# Recognition of aldehyde decarbonylase by a minibinder

The target is aldehyde decarbonylase from *Prochlorococcus marinus*.

Target sequence: MPTLEMPVAAVLDSTVGSSEALPDFTSDRYKDAYSRINAIVIEGEQEAHDNYIAIGTLLPDHVEELKRLAKMEMRHKKGFTACGKNLGVEADMDFAREFFAPLRDNFQTALGQGKTPTCLLIQALLIEAFAISAYHTYIPVSDPFARKITEGVVKDEYTHLNYGEAWLKANLESCREELLEANRENLPLIRRMLDQVAGDAAVLQMDKEDLIEDFLIAYQESLTEIGFNTREITRMAAAALVS

Starting binder: MKRREDYPIDPDLLKIYKELFKTYRFYAKNGMFDEARKLLEKLDDLVEKENSLFLFLMVIFLNLPR

Predicted complex (target, then binder):
Amino acid sequence: MPTLEMPVAAVLDSTVGSSEALPDFTSDRYKDAYSRINAIVIEGEQEAHDNYIAIGTLLPDHVEELKRLAKMEMRHKKGFTACGKNLGVEADMDFAREFFAPLRDNFQTALGQGKTPTCLLIQALLIEAFAISAYHTYIPVSDPFARKITEGVVKDEYTHLNYGEAWLKANLESCREELLEANRENLPLIRRMLDQVAGDAAVLQMDKEDLIEDFLIAYQESLTEIGFNTREITRMAAAALVS
Amino acid sequence: MKRREDYPIDPDLLKIYKELFKTYRFYAKNGMFDEARKLLEKLDDLVEKENSLFLFLMVIFLNLPR
């Protein structure tokens, strides 16, 4: 196609439609995978609500702000519940509860020990970066109803990430060693969760490498904002993933 | 918010990180702690010099020795 009288963009658009075909949102294969992915998202929002409320017991002067973050999570849960209903999918909540169990157990242990930095790293950094990655990867392959809801949710998730960053940044010198240990214990669990979800995600046309890349961008940018330098991030990630 | 296009991937550097991290894991798992420490120092220097933290994280997160 000559470009003299026709823009290159118009030619590329004529071929993009076939290469950007969306999944069959009505197929049994799609609905089956969606039952687990949708459940993970619904459970994740419920647990995030519960975790931000729980952090308020450790940070009583932040309770009103934490309640606002928790309220956002309930709006998100309602939205994602509607996404599943819109497709006629029943969320597999037993699967989702088990999927989050290792991180939930670590959060509850840290909460009981009064370890505010560890609770924030788990919820406000690791889980939020995981969610942001999932939502970014999902949006371009989602049905129109879910896309509108998910675009709104991802905007809120950066608010949650920023909250954790602000507290951890302000307290970094007092909690640096705790954060190194928390990262060593919990970053491998996120890698495992990304591996576990990859098969169902692929059915939704969410690419595993895109999920990992977007997670790592959010993860390393957040650690940098908190005040870790490149050498520290290199070392703490290598130490967590050597096994 | 930055995206993947803001994090360039050098295929030659990718290959280097895959081999260095594989060697690091070998040293650490076999109790060769002086060798592991020295290699990690070289990794730190290379990652910073090449402005390649994202690429290194990709390598170790994907467990690319396979």
């Amino acid at each position: 196609m000559p470009t003299l009288e026709m823009p290159v963009a118009a030619v590329l658009d004529s071929t993009v439609g076939s290469s950007e075909a969306l999944p069959d949102f009505t197929s049994d294969r799609y609905k089956d995978a969606y039952s687990r992915i949708n459940a993970i998202v619904i459970e994740g929002e419920q647990e995030a609500h519960d975790n931000y409320i729980a952090i308020g017991t450790l940070l009583p002067d932040h309770v009103e702000e934490l309640k606002r973050l928790a309220k956002m999570e309930m709006r998100h849960k309602k939205g994602f519940t509607a996404c599943g209903k819109n497709l006629g999918v029943e969320a597999d909540m037993d699967f989702a509860r088990e999927f989050f169990a290792p991180l939930r157990d670590n959060f509850q242990t840290a909460l009981g020990q009064g370890k505010t930095p560890t609770c924030l790293l788990i919820q406000a950094l690791l889980i939020e970066a995981f969610a942001i990655s999932a939502y970014h990867t999902y949006i371009p392959v989602s049905d129109p109803f879910a896309r509108k809801i998910t675009e709104g949710v991802v905007k809120d998730e950066y608010t949650h990430l920023n909250y954790g960053e602000a507290w951890l940044k302000a307290n970094l010198e007092s909690c640096r060693e705790e954060l190194l240990e928390a990262n060593r214990e919990n970053l491998p669990l996120i890698r495992r969760m990304l591996d576990q979800v990859a098969g169902d995600a692929a059915v939704l046309q969410m690419d595993k490498e895109d999920l990992i890349e977007d997670f790592l961008i959010a993860y390393q940018e957040s650690l940098t904002e908190i005040g870790f330098n490149t050498r520290e991030i290199t070392r703490m990630a290598a130490a967590a993933l050597v096994s | 918010m930055k995206r993947r296009e803001d994090y360039p991937i050098d295929p030659d550097l990718l290959k280097i990180y895959k081999e260095l991290f594989k060697t690091y894991r070998f040293y650490a798992k076999n109790g060769m702690f002086d060798e592991a420490r020295k290699l990690l120092e070289k990794l730190d220097d290379l990652v910073e010099k090449e402005n390649s933290l994202f690429l290194f994280l990709m390598v170790i997160f994907l467990n690319l020795p396979r």

Every structure and outcome described here is a computational prediction, and none comes from experiment.

## The binder's C-terminal region

The first step, L62E/R66Q, ranks higher than the start and becomes the parent sequence, which is replaced only when a variant outranks it. Binder L62 grazes target I212, whereas E62 makes a backbone hydrogen bond to target R191. Binder R66 has no lasting partner, while Q66 brushes target R191 and D195. Removing positive charge near that target arginine may help, but neither change is tested alone.

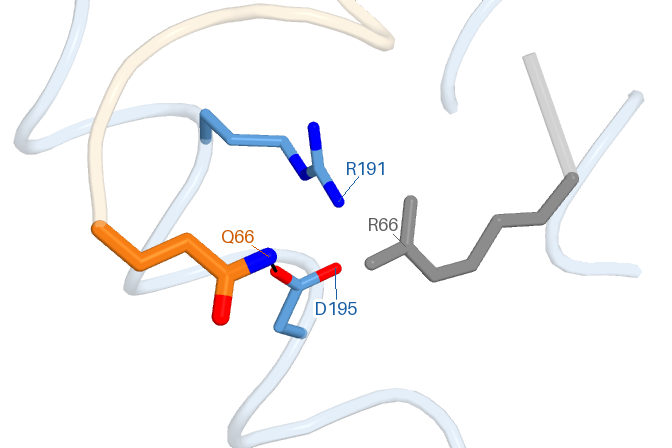
R66Q beside target R191 and D195, with the old binder overlaid on the new pose, the old side chain gray, the new orange and target residues blue. Dashes in these pictures mark polar contacts in a single prediction; the text goes by what most predictions agree on, which may be fewer bonds.

L53S/I60L ranks about level with the parent sequence. Serine gives up the leucine's packing against target Q220, T230 and I233, making only light contacts. Binder position 60 stays against target A237 and A238, trading L241 for T234.

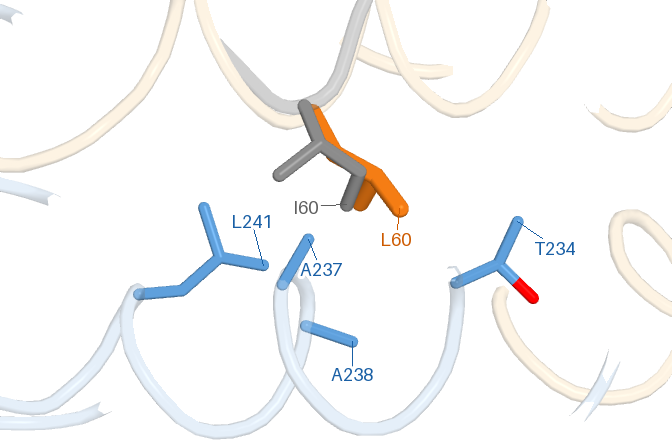
I60L among target T234, A237, A238 and L241.

## The charged flanks

R37E/D44M/M58K ranks higher and is carried forward. Binder E37 forms a salt bridge with target R235, where arginine had no steady partner. Binder M44 gives up aspartate's bridges but lies along target R231, T234 and R235. Binder K58 exchanges methionine's contact with target L216 for bridges to E209 and E213. Matching both a basic and an acidic patch plausibly explains the joint gain.

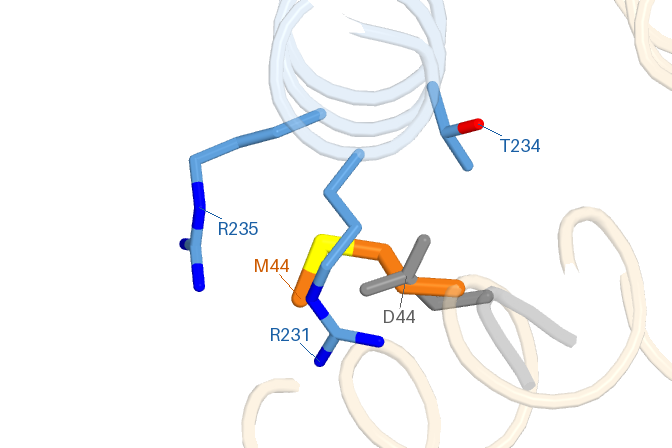
D44M with target R231, T234 and R235.

## Helix 3 and the N-terminal loop

With K2R/L53S, the design ranks lower. Binder R2 loses the lysine's packing and backbone hydrogen bond with target E221. Binder S53 still touches target I233 and now hydrogen-bonds to Q220 instead of resting against it, while binder L57 loses its packing there. Either change could be responsible.

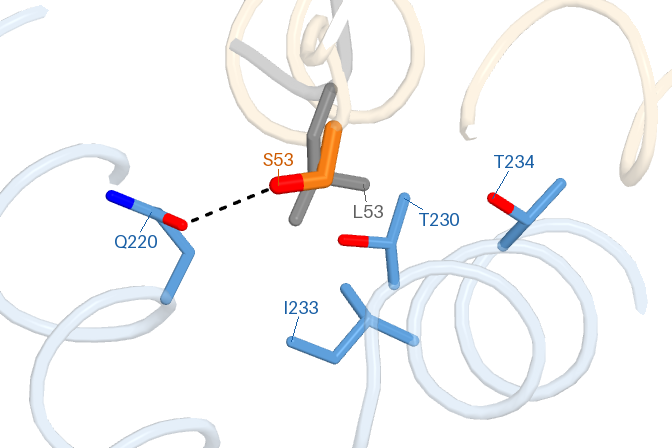
L53S near target Q220, T230, I233 and T234.

L53Y/F54H also ranks below the parent sequence. Tyrosine meets target T230 in place of Q220 and I233. Binder F54 covers target E213, L216 and I217, but the smaller, more polar histidine only skims Q220, suggesting that lost nonpolar coverage contributes.

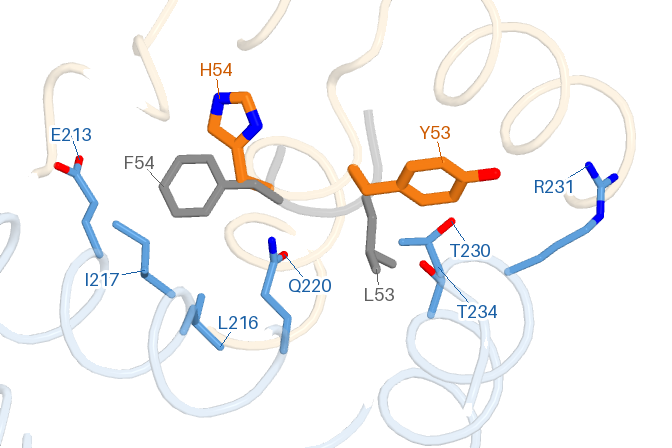
L53Y/F54H with target E213, L216, I217, Q220 and T230.

The next step, M1L/V47L/F54R, ranks lower. Binder L1 keeps target Y158 and A218 while exchanging E221 for H136 and I217, and binder L47 settles against target T230. Binder R54 bridges to target E213 but abandons L216 and I217. An ion pair may be a poor substitute for the phenyl ring, though its effect is not isolated.

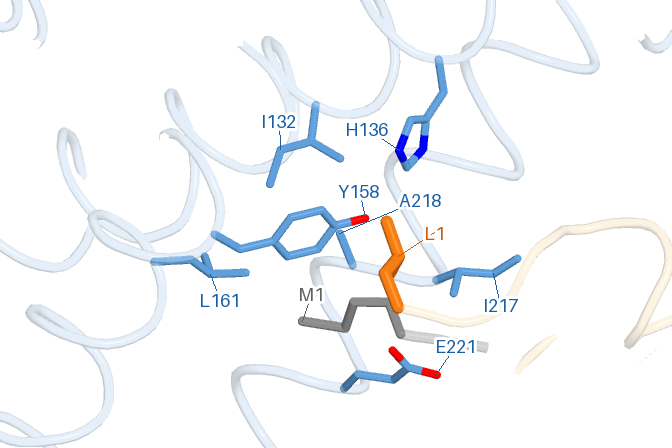
M1L among target H136, Y158, I217, A218 and E221.

## The rim of the interface

L43I/N63F ranks higher, giving a new parent sequence. Binder I43 lightly touches target T234, where leucine had no steady contact. Binder N63 grazes target R191 and L241, and F63 only R191. These faint contacts do not explain the gain.

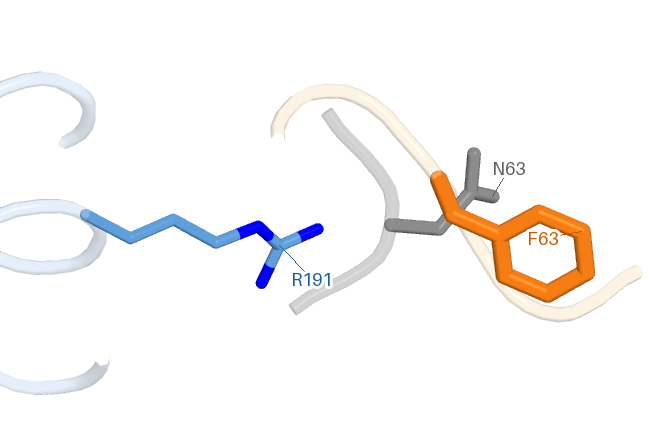
N63F beside target R191.

K2R/E48Q leaves the ranking essentially unchanged. Binder position 2 moves from target E221 to salt bridges with D13 and D210, while binder Q48 replaces a bridge to target R231 with a hydrogen bond. Gain and loss may offset each other.

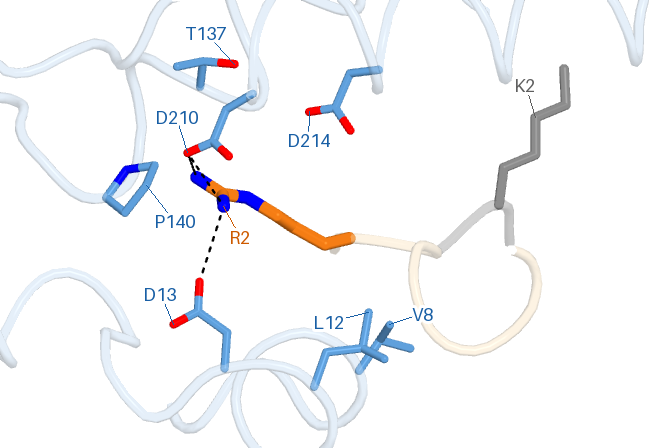
K2R near target D13 and D210, with the old binder overlaid on the new pose.

V47I/I60V likewise ranks about the same. The larger binder I47 firms up a light contact with target T234, and the smaller V60 retains target A237 but loses L241. Together, these modest shifts in aliphatic size appear tolerated.

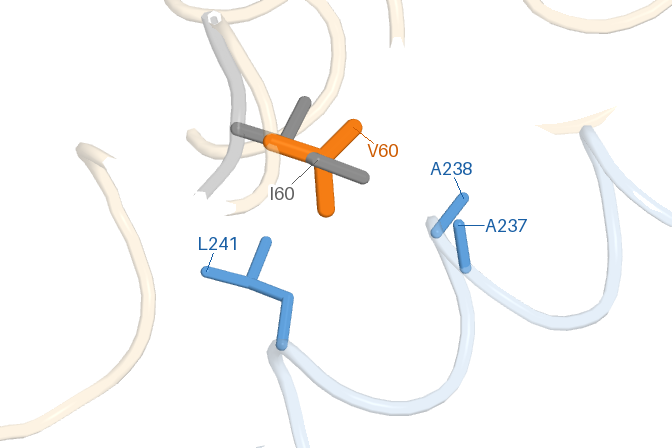
I60V with target A237, A238 and L241.

A lower rank follows K2V/I9R/E62W. Binder V2 still rests on target E221, and binder R9 turns a glancing contact with target E213 into a salt bridge. Binder W62 lies against target K208 and I212, removing a negative charge near E209. These look favorable locally, so the cost may lie elsewhere: binder Y7 loses its hydrogen bond to target Q220, and binder F61 loses target L241.

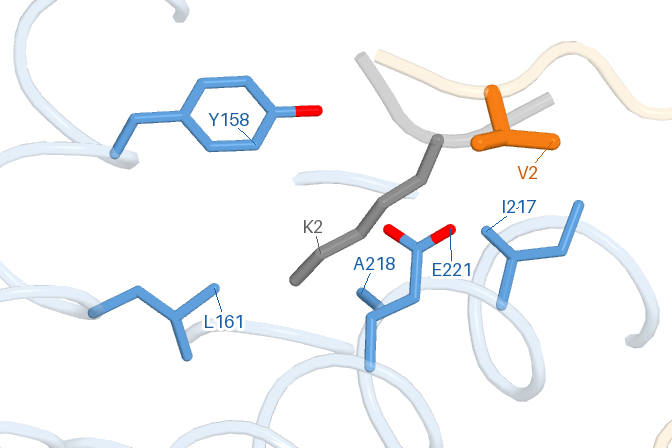
K2V near target Y158, I217 and E221.

## Helices 1 and 2 against the target's C-terminal end

R25F/F56V ranks alongside the parent sequence. Binder position 25 shifts from target V242 to L241, and valine at 56 reaches target T234 as phenylalanine does. That contact apparently needs no aromatic ring.

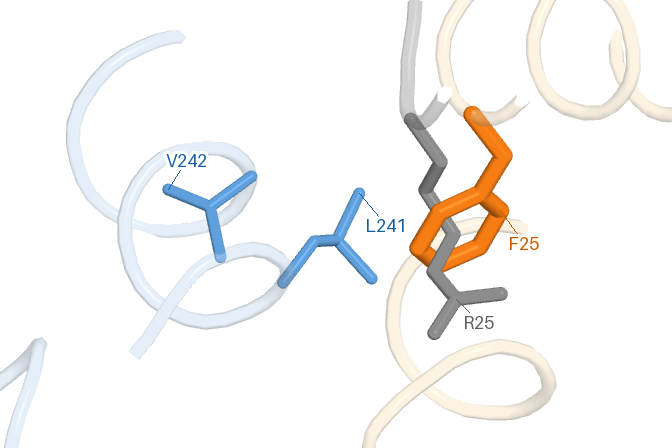
R25F beside target L241 and V242.

M44D/D45P ranks lower. Binder D44 regains salt bridges to target R231 and R235 but lacks methionine's packing on T234 and R235. Binder P45 loses the aspartate's bridge to target R231. Proline cannot donate a backbone hydrogen bond and may also distort helix 2, so the drop cannot be assigned to position 44 alone.

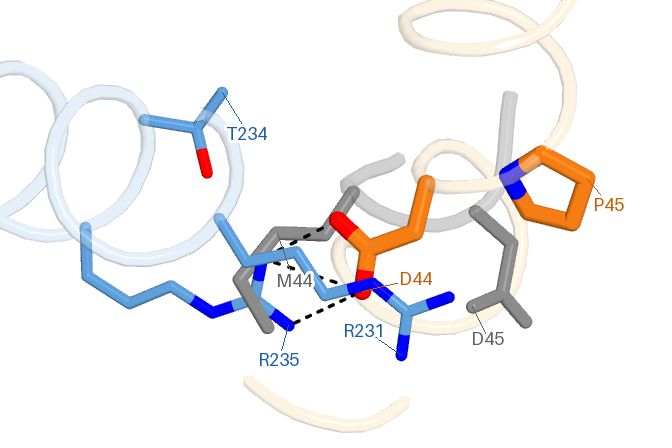
M44D/D45P with target R231, T234 and R235.

The ranking holds steady with R3S/R25K/K29E. Binder position 3 grazes target I217 either way. Binder K25 keeps target V242 and adds hydrogen bonds to the backbone of V242 and S243, while binder E29 loses only a faint touch on target V242. Little of substance seems to be exchanged.

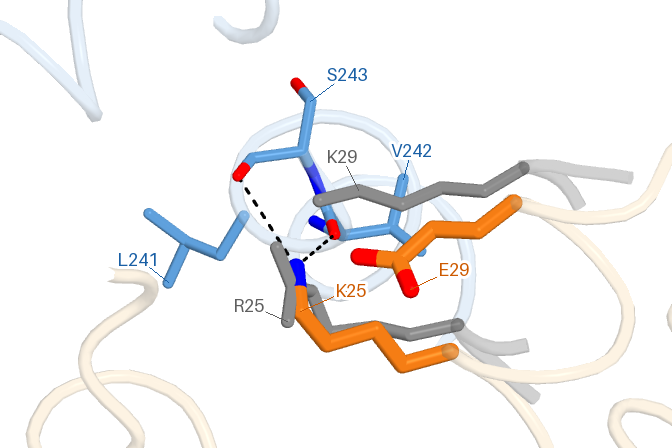
R25K/K29E near target L241, V242 and S243.

R3Y/E41Y also ranks about even. Binder Y3, like arginine, only skims target I217. Binder Y41 replaces salt bridges to target R231 and R235 with a hydrogen bond to R235. The binder's neighboring acids may be enough to satisfy this patch.

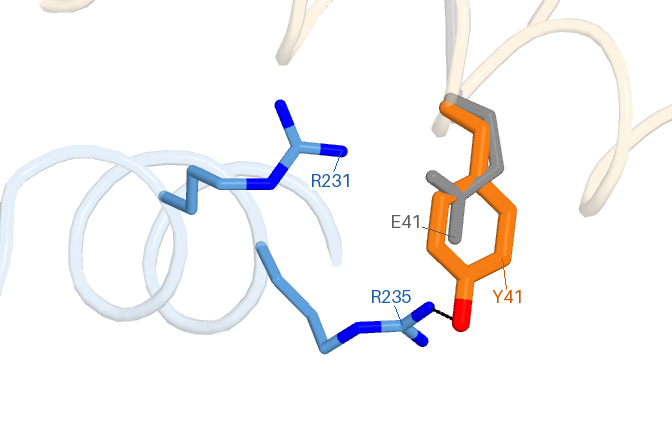
E41Y with target R231 and R235.

## Helix 3 and the surface around target R191

L53S/E62M ranks lower than the parent sequence. Binder S53 hydrogen-bonds to target Q220 but loses leucine's packing there and on I233. Binder M62 keeps target I212 without the repulsion near E209. Binder Y7 also loses its bond to target Q220. Since L53S is tolerated alongside I60L, any penalty for serine seems to depend on context.

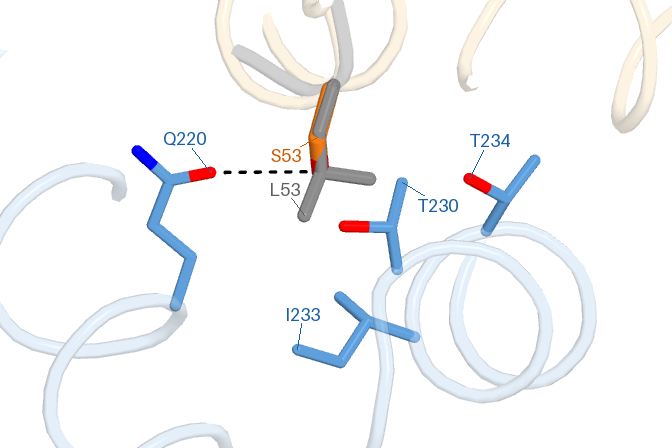
L53S with target Q220, T230, I233 and T234.

D45N/L64W makes no clear difference to the rank. Binder N45 holds target R231 by a hydrogen bond instead of a salt bridge. Where leucine only brushes target R191, binder W64 spreads over target P188, R191 and L241 and bonds to the L241 backbone. Losses nearby, including binder F61's contact with target I190, may cancel the added surface.

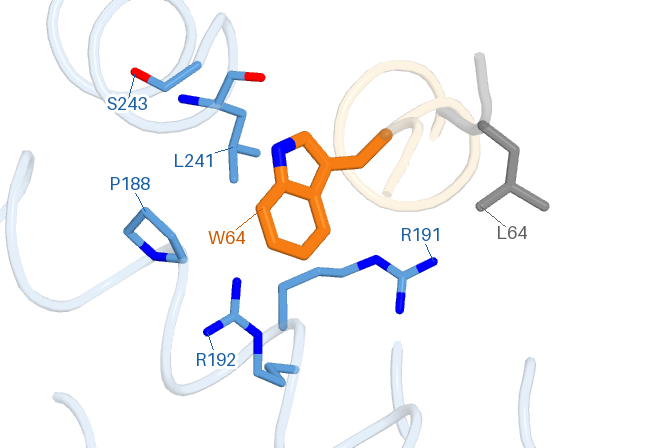
L64W among target P188, R191 and L241.

R3L/F61Y ranks lower. Binder position 3 remains marginal against target I217 and accepts other residues in earlier steps, making F61Y the likelier cause. Tyrosine keeps target R191, L194, I212, L216 and L241 but loses I190 and F215. Its hydroxyl is probably ill suited to this largely nonpolar pocket.

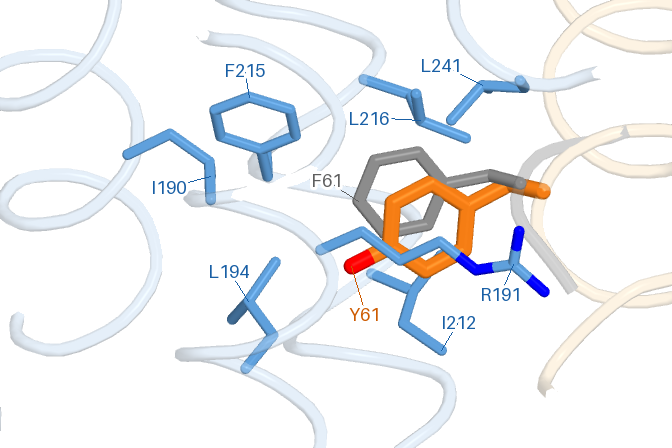
F61Y among target I190, R191, L194, I212, F215, L216 and L241.

## The N-terminal loop and helix 2

With R4N/M44R, the design ranks far lower. Binder R4 lies along target D210, E213 and I217 and bridges to D210 and D214, whereas asparagine has no lasting contact. Binder R44 keeps target T234 and bonds to the backbone of target R231, but puts positive charge beside that arginine, where methionine was neutral. The pose shifts, plausibly because both charged patches are upset at once.

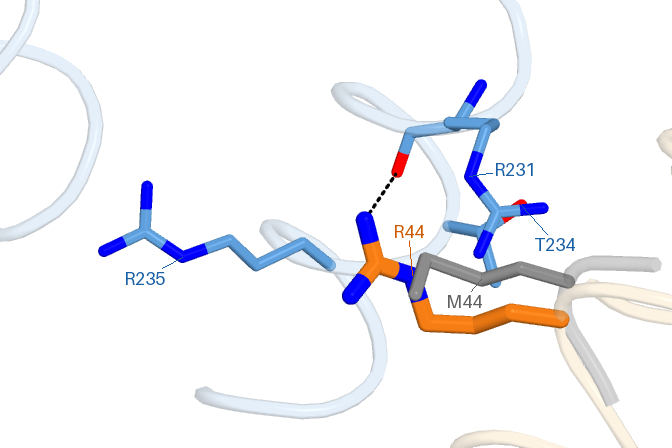
M44R with target R231, T234 and R235.

K2N/L40W ranks on a par with the parent sequence. Binder N2 swaps packing on target E221 for a hydrogen bond and reaches Y158 and I217. Binder W40 extends from target R235 to T234 and A238. Meanwhile, helix 1 loses contacts with target A238 and V242, which may balance the gains.

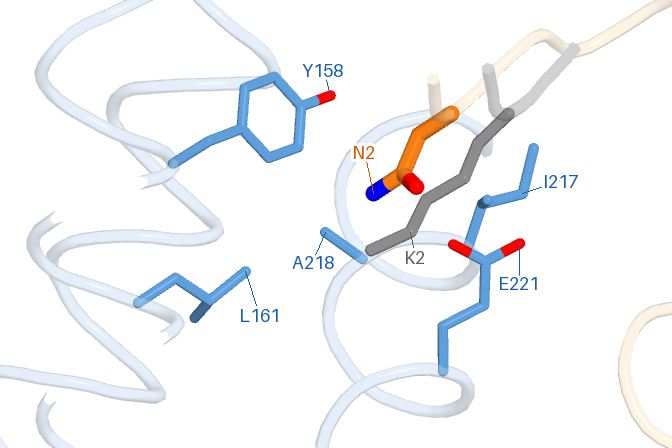
K2N near target Y158, I217 and E221.

## The interface as a whole

The best design emerges from the L43I/N63F step and carries R37E/L43I/D44M/M58K/L62E/N63F/R66Q. It ranks far higher than the start, and its interface is predicted with confidence.

Final binder: MKRREDYPIDPDLLKIYKELFKTYRFYAKNGMFDEAEKLLEKIMDLVEKENSLFLFLKVIFEFLPQ

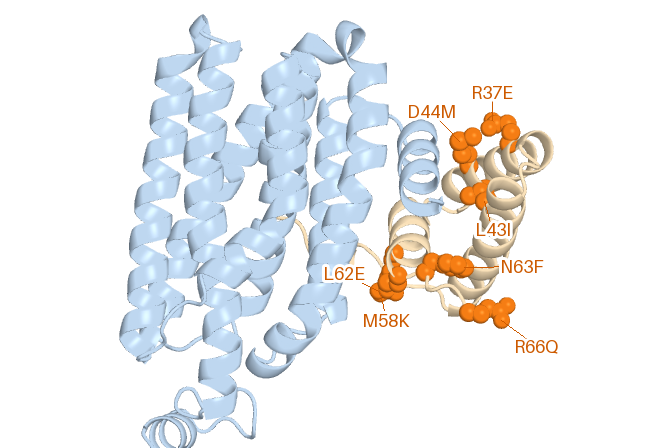
The final complex, with the target pale blue, the binder pale orange and side chains that differ from the start as orange spheres.

The predictions favor a nonpolar helix face flanked by complementary charges, although the changes come in groups and individual roles remain inferences. Binder F61 fills the pocket around target I190, L194 and F215, and binder F54 covers target L216 and I217, supported by the binder's aliphatic L53, L57 and I60. Positive side chains at binder positions 4 and 58 suit the target's acidic stretch from E209 to D214. Target R231 and R235 are matched by binder acids at 37, 41, 45 and 48 around a neutral M44, and losing one acid at 41, 45 or 48 appears tolerable.

The predictions argue against polar replacements for binder F54 or F61, proline within helix 2, and above all losing binder R4 while placing a positive charge at 44. Leucine is the safer choice at binder position 53, and extra bulk at 40 or 64 adds contact without an evident rise in rank.